Interviewer: What chemical problem does this site on a bacterial glyoxalase-like domain protein pose?

Designer: Its strands mix aromatic and charged side chains, beside a helix offering leucine and histidine. A minibinder must cover the nonpolar surface while accommodating the polar groups. All structures and binding outcomes here are computed, not measured.

Interviewer: The target sequence is: MKLGYVILYVPSVADAVDFYESAFGLECRFRHGGIEGDYAEMETGQTALAFVSETLADSHGFGYRKTNVQSEAPSIEVALVTDDVSAAYDRAIAAGAIAVKAPAQQPWGQTISYVRDNNGYLVEICSPVAK

The starting binder is: SNYGGFSKEQVEELRRAYRESKAKYKRERAEKGSSATDRDLIQMAFDDAMDLASRLQGGKLSMQDIIFVGQLARELN

This is the structural model for those sequences.
């Protein structure tokens, strides 16, 4: 079994893609559904970070909790790994991410920070773990 | 469905469509000296595969169909 992708349900796939490009420097692998979008996935290696519109997700016939920046973050986080956490954090804030915890070096040497994305999802920005 | 609502034959049709479209757009880029990136070519091939998938499903795609074509394209890259 492999983790193939993680799907974030969002109000606008186009806005989510634009935000993840500007805030985190991720690139969109491919997208579908016209201007607002219904599906996209980012170029994040072997496990894709993907977005599905709430409209498309609602059509699938199961319940889920919609999220936004005015409510508490969902009980999930996405961790993005970079060699320069301070620069990545500053870029995310400049693009409109919500500050949660500023970059701080941990006792084991990893630098870790937290923001919320434009839809209120928690995003960790951290340095690689030493191998 | 085992294949996002597609038969085994339809899955092979989608694979062929994606591969052929990607190869076509790569040739056209080289011939025309286009500034299209590899990501642009992947998107254009994905669009062609999604158009075929829509036709195979009677003009409408479910969430599972869309995600399956995405998985298929990712595996062929």
């Amino acid at each position: 079994m492999k983790l193939g992708y993680v799907i974030l349900y969002v109000p606008s796939v186009a806005d989510a893609v634009d935000f993840y490009e500007s805030a985190f420097g991720l690139e969109c692998r491919f997208r579908h559904g016209g201007i607002e979008g219904d599906y996209a996935e980012m170029e994040t290696g072997q496990t894709a970070l993907a977005f599905v519109s709430e409209t498309l997700a609602d059509s699938h016939g199961f319940g889920y909790r919609k999220t936004n920046v005015q409510s508490e973050a969902p009980s999930i986080e996405v961790a993005l790994v970079t060699d320069d956490v301070s620069a990545a954090y500053d870029r995310a804030i400049a693009a409109g991410a919500i500050a949660v915890k500023a970059p701080a070096q941990q006792p084991w040497g990893q630098t870790i920070s937290y923001v919320r994305d434009n839809n209120g999802y928690l995003v960790e920005i951290c340095s690689p773990v030493a191998k | 469905s085992n294949y996002g609502g597609f038969s085994k034959e339809q899955v092979e049709e989608l694979r062929r469509a994606y591969r052929e479209s990607k190869a076509k757009y790569k040739r056209e880029r080289a011939e025309k000296g286009s500034s299209a990136t590899d990501r642009d070519l992947i998107q254009m091939a994905f669009d062609d595969a999604m158009d075929l998938a829509s036709r195979l499903q009677g003009g409408k795609l479910s969430m599972q169909d869309i995600i399956f074509v995405g998985q298929l394209a990712r595996e062929l890259n």

Each round alters the reference, the best binder so far. What comes of M50A, M63L and G70T?

Designer: M50, in binder helix 2, rests on target H32. In helix 3, M63 meets target Y9, V52, L56 and H60, while G70 grazes F30 and E41. Together the substitutions are expected to enhance affinity greatly, giving a new reference. L63 trades target Y9 for Y39, T70 lies against F30 and hydrogen-bonds to E41, and A50 hardly reaches H32. Binder Q71 gains a hydrogen bond to target Y5. Threonine plausibly suits its mixed surroundings, though no substitution is isolated.

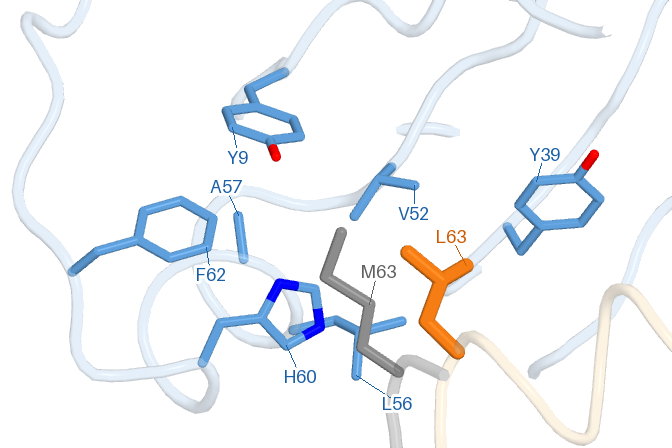
M63L, old side chain gray and new orange, with target Y9, Y39, V52, L56 and H60 in blue. Dashes in these pictures mark polar contacts in a single prediction; the text counts only contacts that most of the models share.

Interviewer: What about Q43I, I66W and I67Y?

Designer: Q43 hydrogen-bonds to the target's R31 backbone, I66 touches target H32 and Y39, and I67 touches Y5 and Y39. Predicted affinity falls sharply, so the reference stands. I43 makes packing contacts without that bond, and binder L63 loses target Y39 and V52, perhaps displaced by the bulky rings.

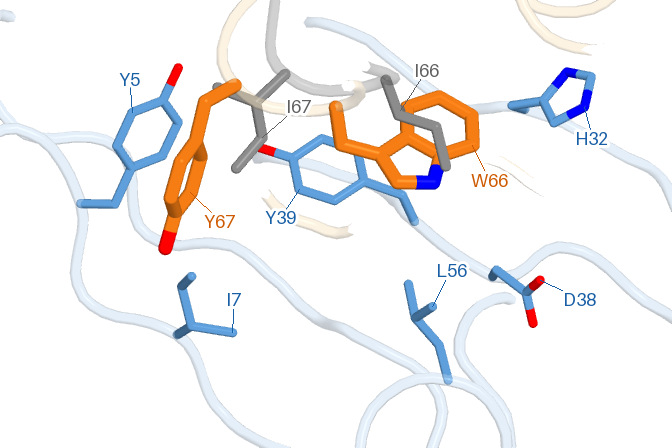
I66W and I67Y beside target Y5, I7, H32 and Y39.

Interviewer: And R39K, I42Y, A50E and L63G?

Designer: R39 forms a salt bridge with target E27, I42 touches F30, A50 grazes H32, and L63 covers the target patch around V52 and L56. This round is expected to reduce affinity greatly, with no reliable binding geometry. Glycine may leave that patch bare.

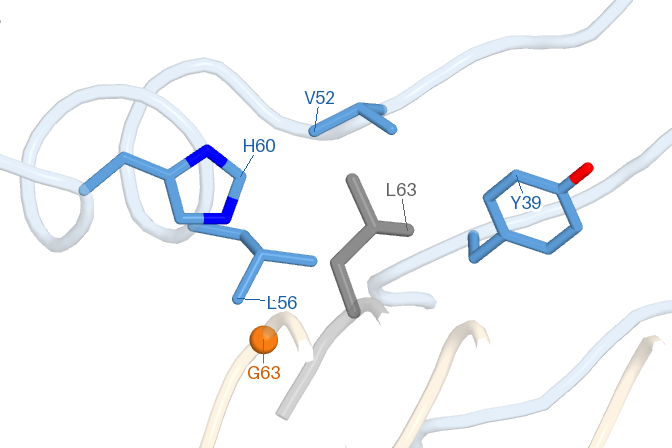
L63G near target Y39, V52, L56 and H60.

Interviewer: How do Q43Y, F46Y, I66F and R74W fare?

Designer: The original residues span the target's R29 to H32 strand, with F46 on F30 and H32, and R74 on R29 and F30. A large affinity loss is predicted. The variant's placement is uncertain, so crowding by the rings is only a guess.

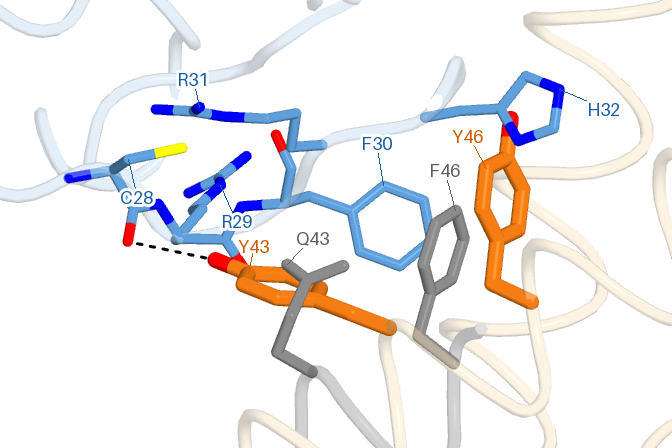
Q43Y and F46Y along target C28 to H32.

Interviewer: What of L61Q, L63G, I67T and N77M?

Designer: L63 and I67 share target Y39, while loop residues L61 and N77 skim H32 and F30, respectively. Expected affinity drops steeply, and no convincing complex emerges. Helix 3 probably gives up too much nonpolar surface.

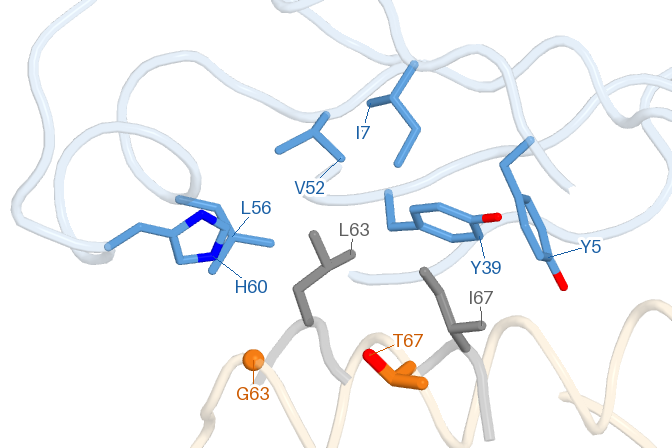
L63G and I67T, overlaid on the reference pose, near target Y5, Y39 and L56.

Interviewer: And R39G, I42Y, L63F and I67V?

Designer: R39 pairs with target E27, I42 meets F30, and L63 and I67 contact Y39. These substitutions are expected to reduce affinity. F63 adds target I7 and V67 keeps its partners, but the salt bridge and binder Q71's hydrogen bond disappear, which may outweigh the extra packing.

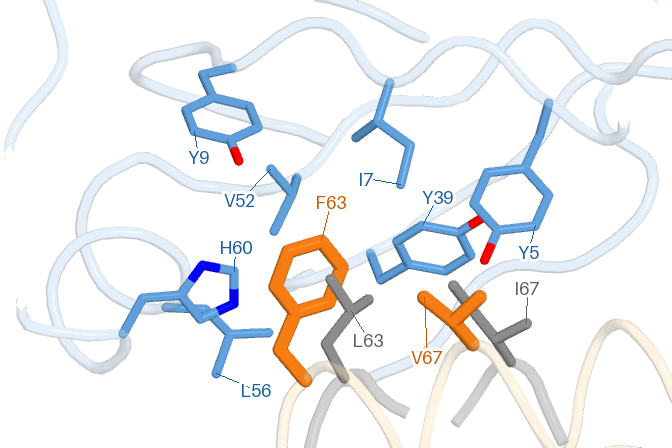
L63F and I67V with target Y5, I7, Y39 and L56.

Interviewer: What follows from Q43E, A50L, L63W and N77D?

Designer: Q43 bonds to target R31, L63 covers the V52 patch, and A50 and N77 brush H32 and F30. Modelled affinity is much weaker, without a dependable pose. Tryptophan might be oversized, or the added acids poorly tolerated.

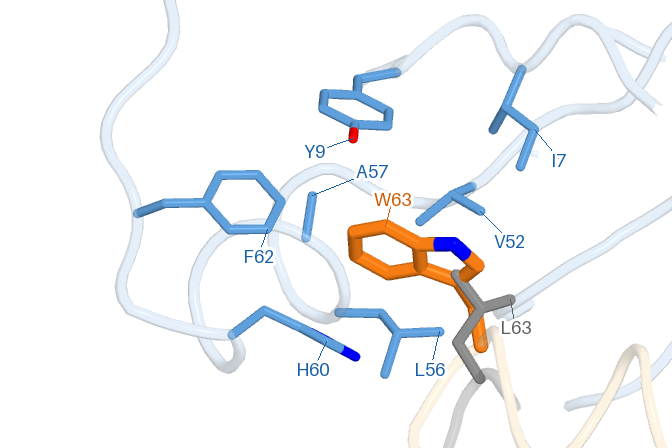
L63W beside target Y9, V52, L56 and H60.

Interviewer: And from F46R, L63I, I67Q and R74I?

Designer: F46 and R74 lie against target F30, and L63 and I67 against Y39. The set is expected to reduce affinity severely. No clear arrangement emerges, possibly because polar side chains at binder positions 46 and 67 cover aromatic surface poorly.

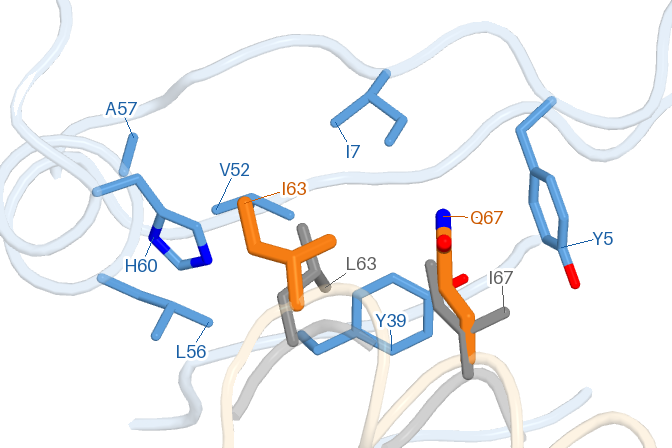
L63I and I67Q near target Y5, Y39 and V52.

Interviewer: How about R16K, R39K, F46M and L63A?

Designer: R16 has no lasting contact, R39 pairs with target E27, F46 spans F30 and H32, and L63 covers the V52 patch. The prediction is far lower affinity. K39 preserves the salt bridge, but M46 loses target H32 and A63 loses Y39. Thinner packing is a likely cause.

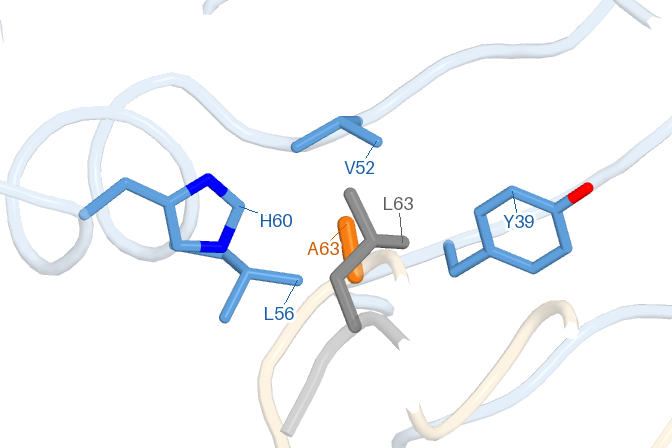
L63A with target Y39, V52, L56 and H60.

Interviewer: What do A36L, R39K and T70A do?

Designer: A36 has no steady partner, R39 bridges to target E27, and T70 bonds to E41. They are expected to reduce affinity. A70 still touches target F30 but lacks the hydroxyl, and K39 bonds to the C28 backbone instead of E27. Either lost polar contact could matter.

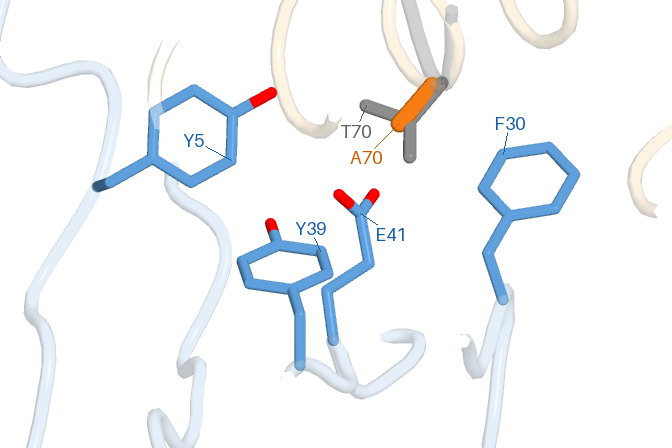
T70A beside target F30 and E41.

Interviewer: And F46E, L61Q and T70E?

Designer: F46 and T70 share target F30, and L61 skims H32. Computed affinity declines greatly, and the binder has no trustworthy position. Carboxylates are costly to bury, and target E41 might repel binder E70.

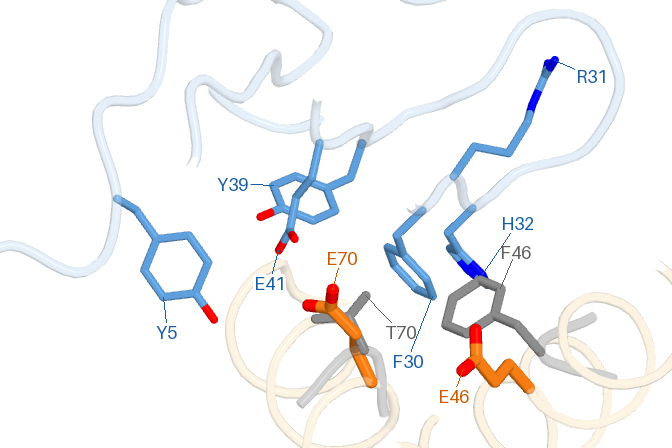
T70E and F46E near target F30, H32 and E41.

Interviewer: What about I42M, F46M, I67F and N77R?

Designer: I42, F46 and, faintly, N77 touch target F30, while I67 meets Y5 and Y39. A large reduction in affinity is expected. With no reliable complex, contacts cannot explain it.

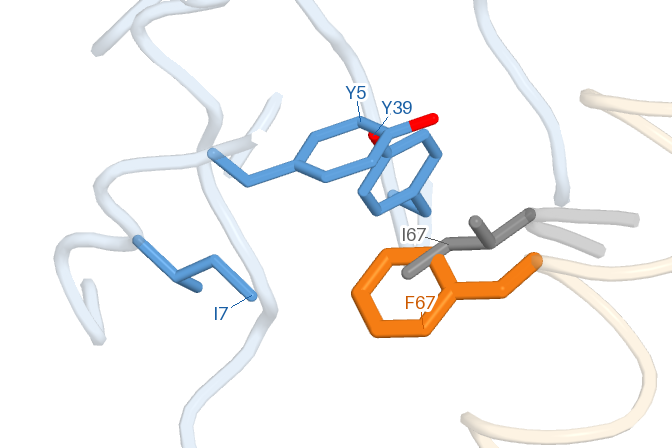
I67F with target Y5, I7 and Y39.

Interviewer: And Q57L, L63E and T70P?

Designer: Q57 lacks a stable contact, L63 covers the target's V52 patch, and T70 meets F30 and E41. Predicted affinity plunges, leaving the pose unresolved. Charge on a largely nonpolar patch and proline within a helix are both plausible causes.

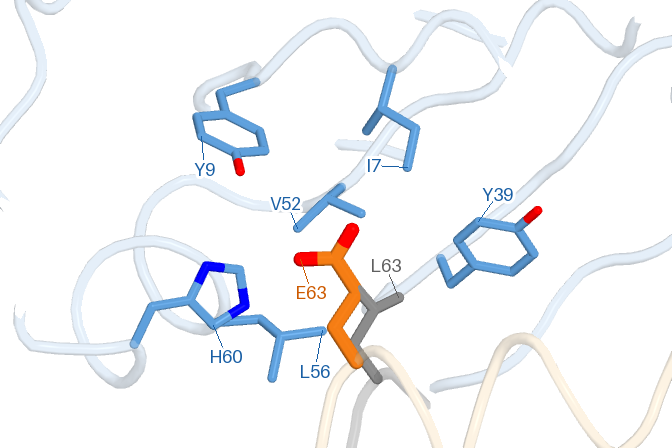
L63E near target Y39, V52, L56 and H60.

Interviewer: How do A17V, I42E, S54T and Q57L fare?

Designer: Only I42 steadily touches the target, at F30. This round is expected to enhance affinity and becomes the reference. E42 merely grazes target F30 and the others still lack steady contacts, so their contacts do not explain the gain.

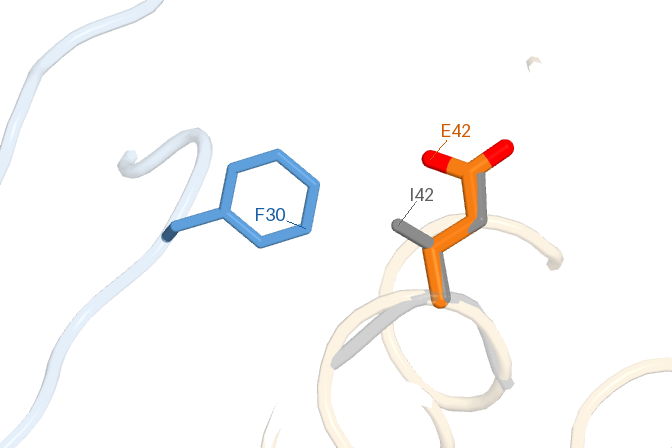
I42E beside target F30.

Interviewer: From there, what of L63A, T70G and N77Q?

Designer: L63 covers the target's V52 patch, T70 meets F30 and E41, and N77 brushes F30. Affinity is predicted to fall greatly. A63 has only a backbone hydrogen bond to target H60, G70 loses E41, and Q77 has no steady partner. The smaller side chains probably loosen helix 3's hold.

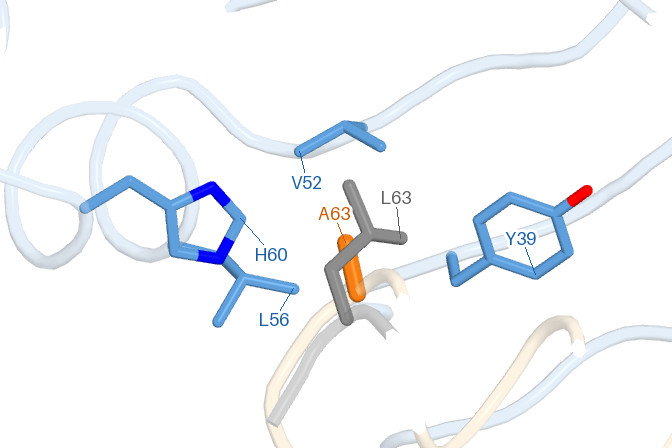
L63A among target Y39, V52, L56 and H60.

Interviewer: And R39I, I66V and I67L?

Designer: R39 now forms salt bridges with target E27 and E43 and bonds to the C28 backbone, while both isoleucines touch Y39. The combination is expected to reduce affinity sharply. V66 and L67 keep their partners, but I39 only rests against target E27, and binder T70's bond moves from target E41 to Y5. Lost polar contacts seem the likeliest reason.

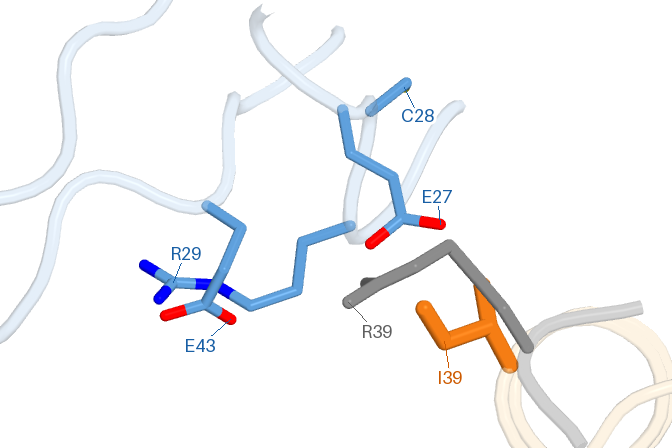
R39I near target E27, C28 and E43.

Interviewer: What comes of Y18I, E42D, L63F and A73L?

Designer: Y18 and E42 skim target F30, A73 sits against it, and L63 covers the V52 patch. Expected affinity is lower. F63 exchanges target Y39 for Y9, while binder Q71 loses target Y5 and binder R74 loses F30. Extra bulk may shift helix 3.

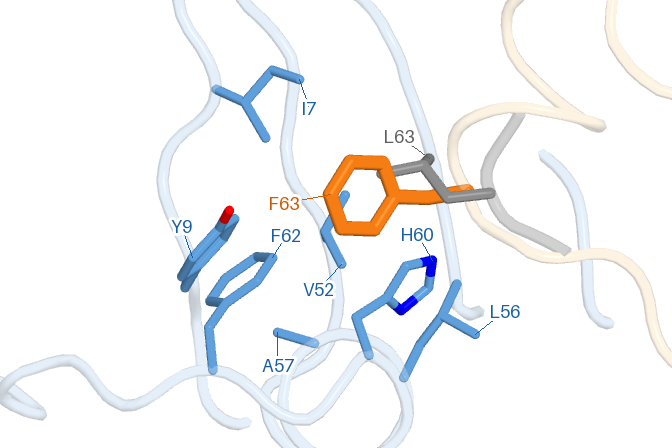
L63F with target Y9, V52, L56 and H60.

Interviewer: And Q43W, F46T, I66D and R74Y?

Designer: Q43 bonds to target R31, F46 and I66 share H32, and R74 lies on R29 and F30. These are expected to reduce affinity greatly, with no credible pose. Replacing nonpolar side chains with threonine and aspartate may contribute.

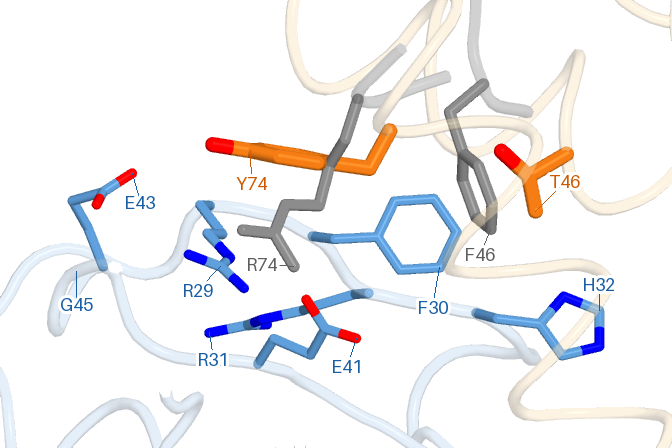
R74Y and F46T near target R29, F30, H32 and E41.

Interviewer: Which design is best overall?

Designer: The one carrying M50A, M63L and G70T plus A17V, I42E, S54T and Q57L. Its interface is modelled with confidence, and its predicted affinity far exceeds that of the start.

Its sequence is: SNYGGFSKEQVEELRRVYRESKAKYKRERAEKGSSATDRDLEQMAFDDAADLATRLLGGKLSLQDIIFVTQLARELN

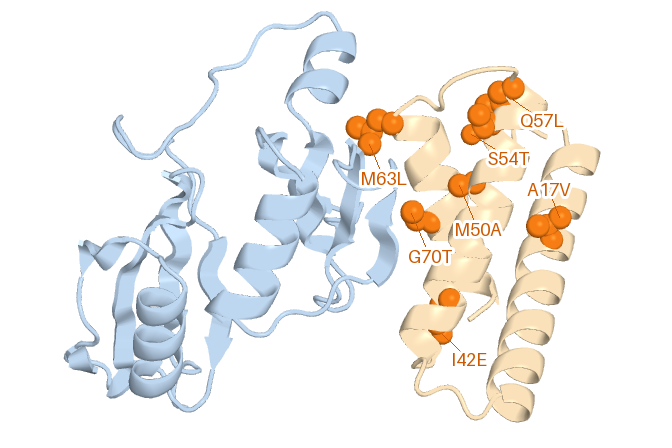
The final complex, target pale blue and binder pale orange, with changed side chains as orange spheres.

Interviewer: What does this target want from a binder?

Designer: Substitutions come in groups, so individual preferences are inferences. The predictions favor medium aliphatic side chains, binder L63, I66 and I67, around target Y39, with L63 reaching V52 and L56. They favor aromatic F46 and small A73 against target F30, with binder R74 alongside.

The favored polar contacts join binder R39 to target E27 and E43, Q43 to the target's R31 backbone, T70 to target E41, and Q71 to target Y5. Designs fare worse in prediction when they shrink, charge or add a ring to binder position 63, replace F46 or R39, or remove T70's hydroxyl.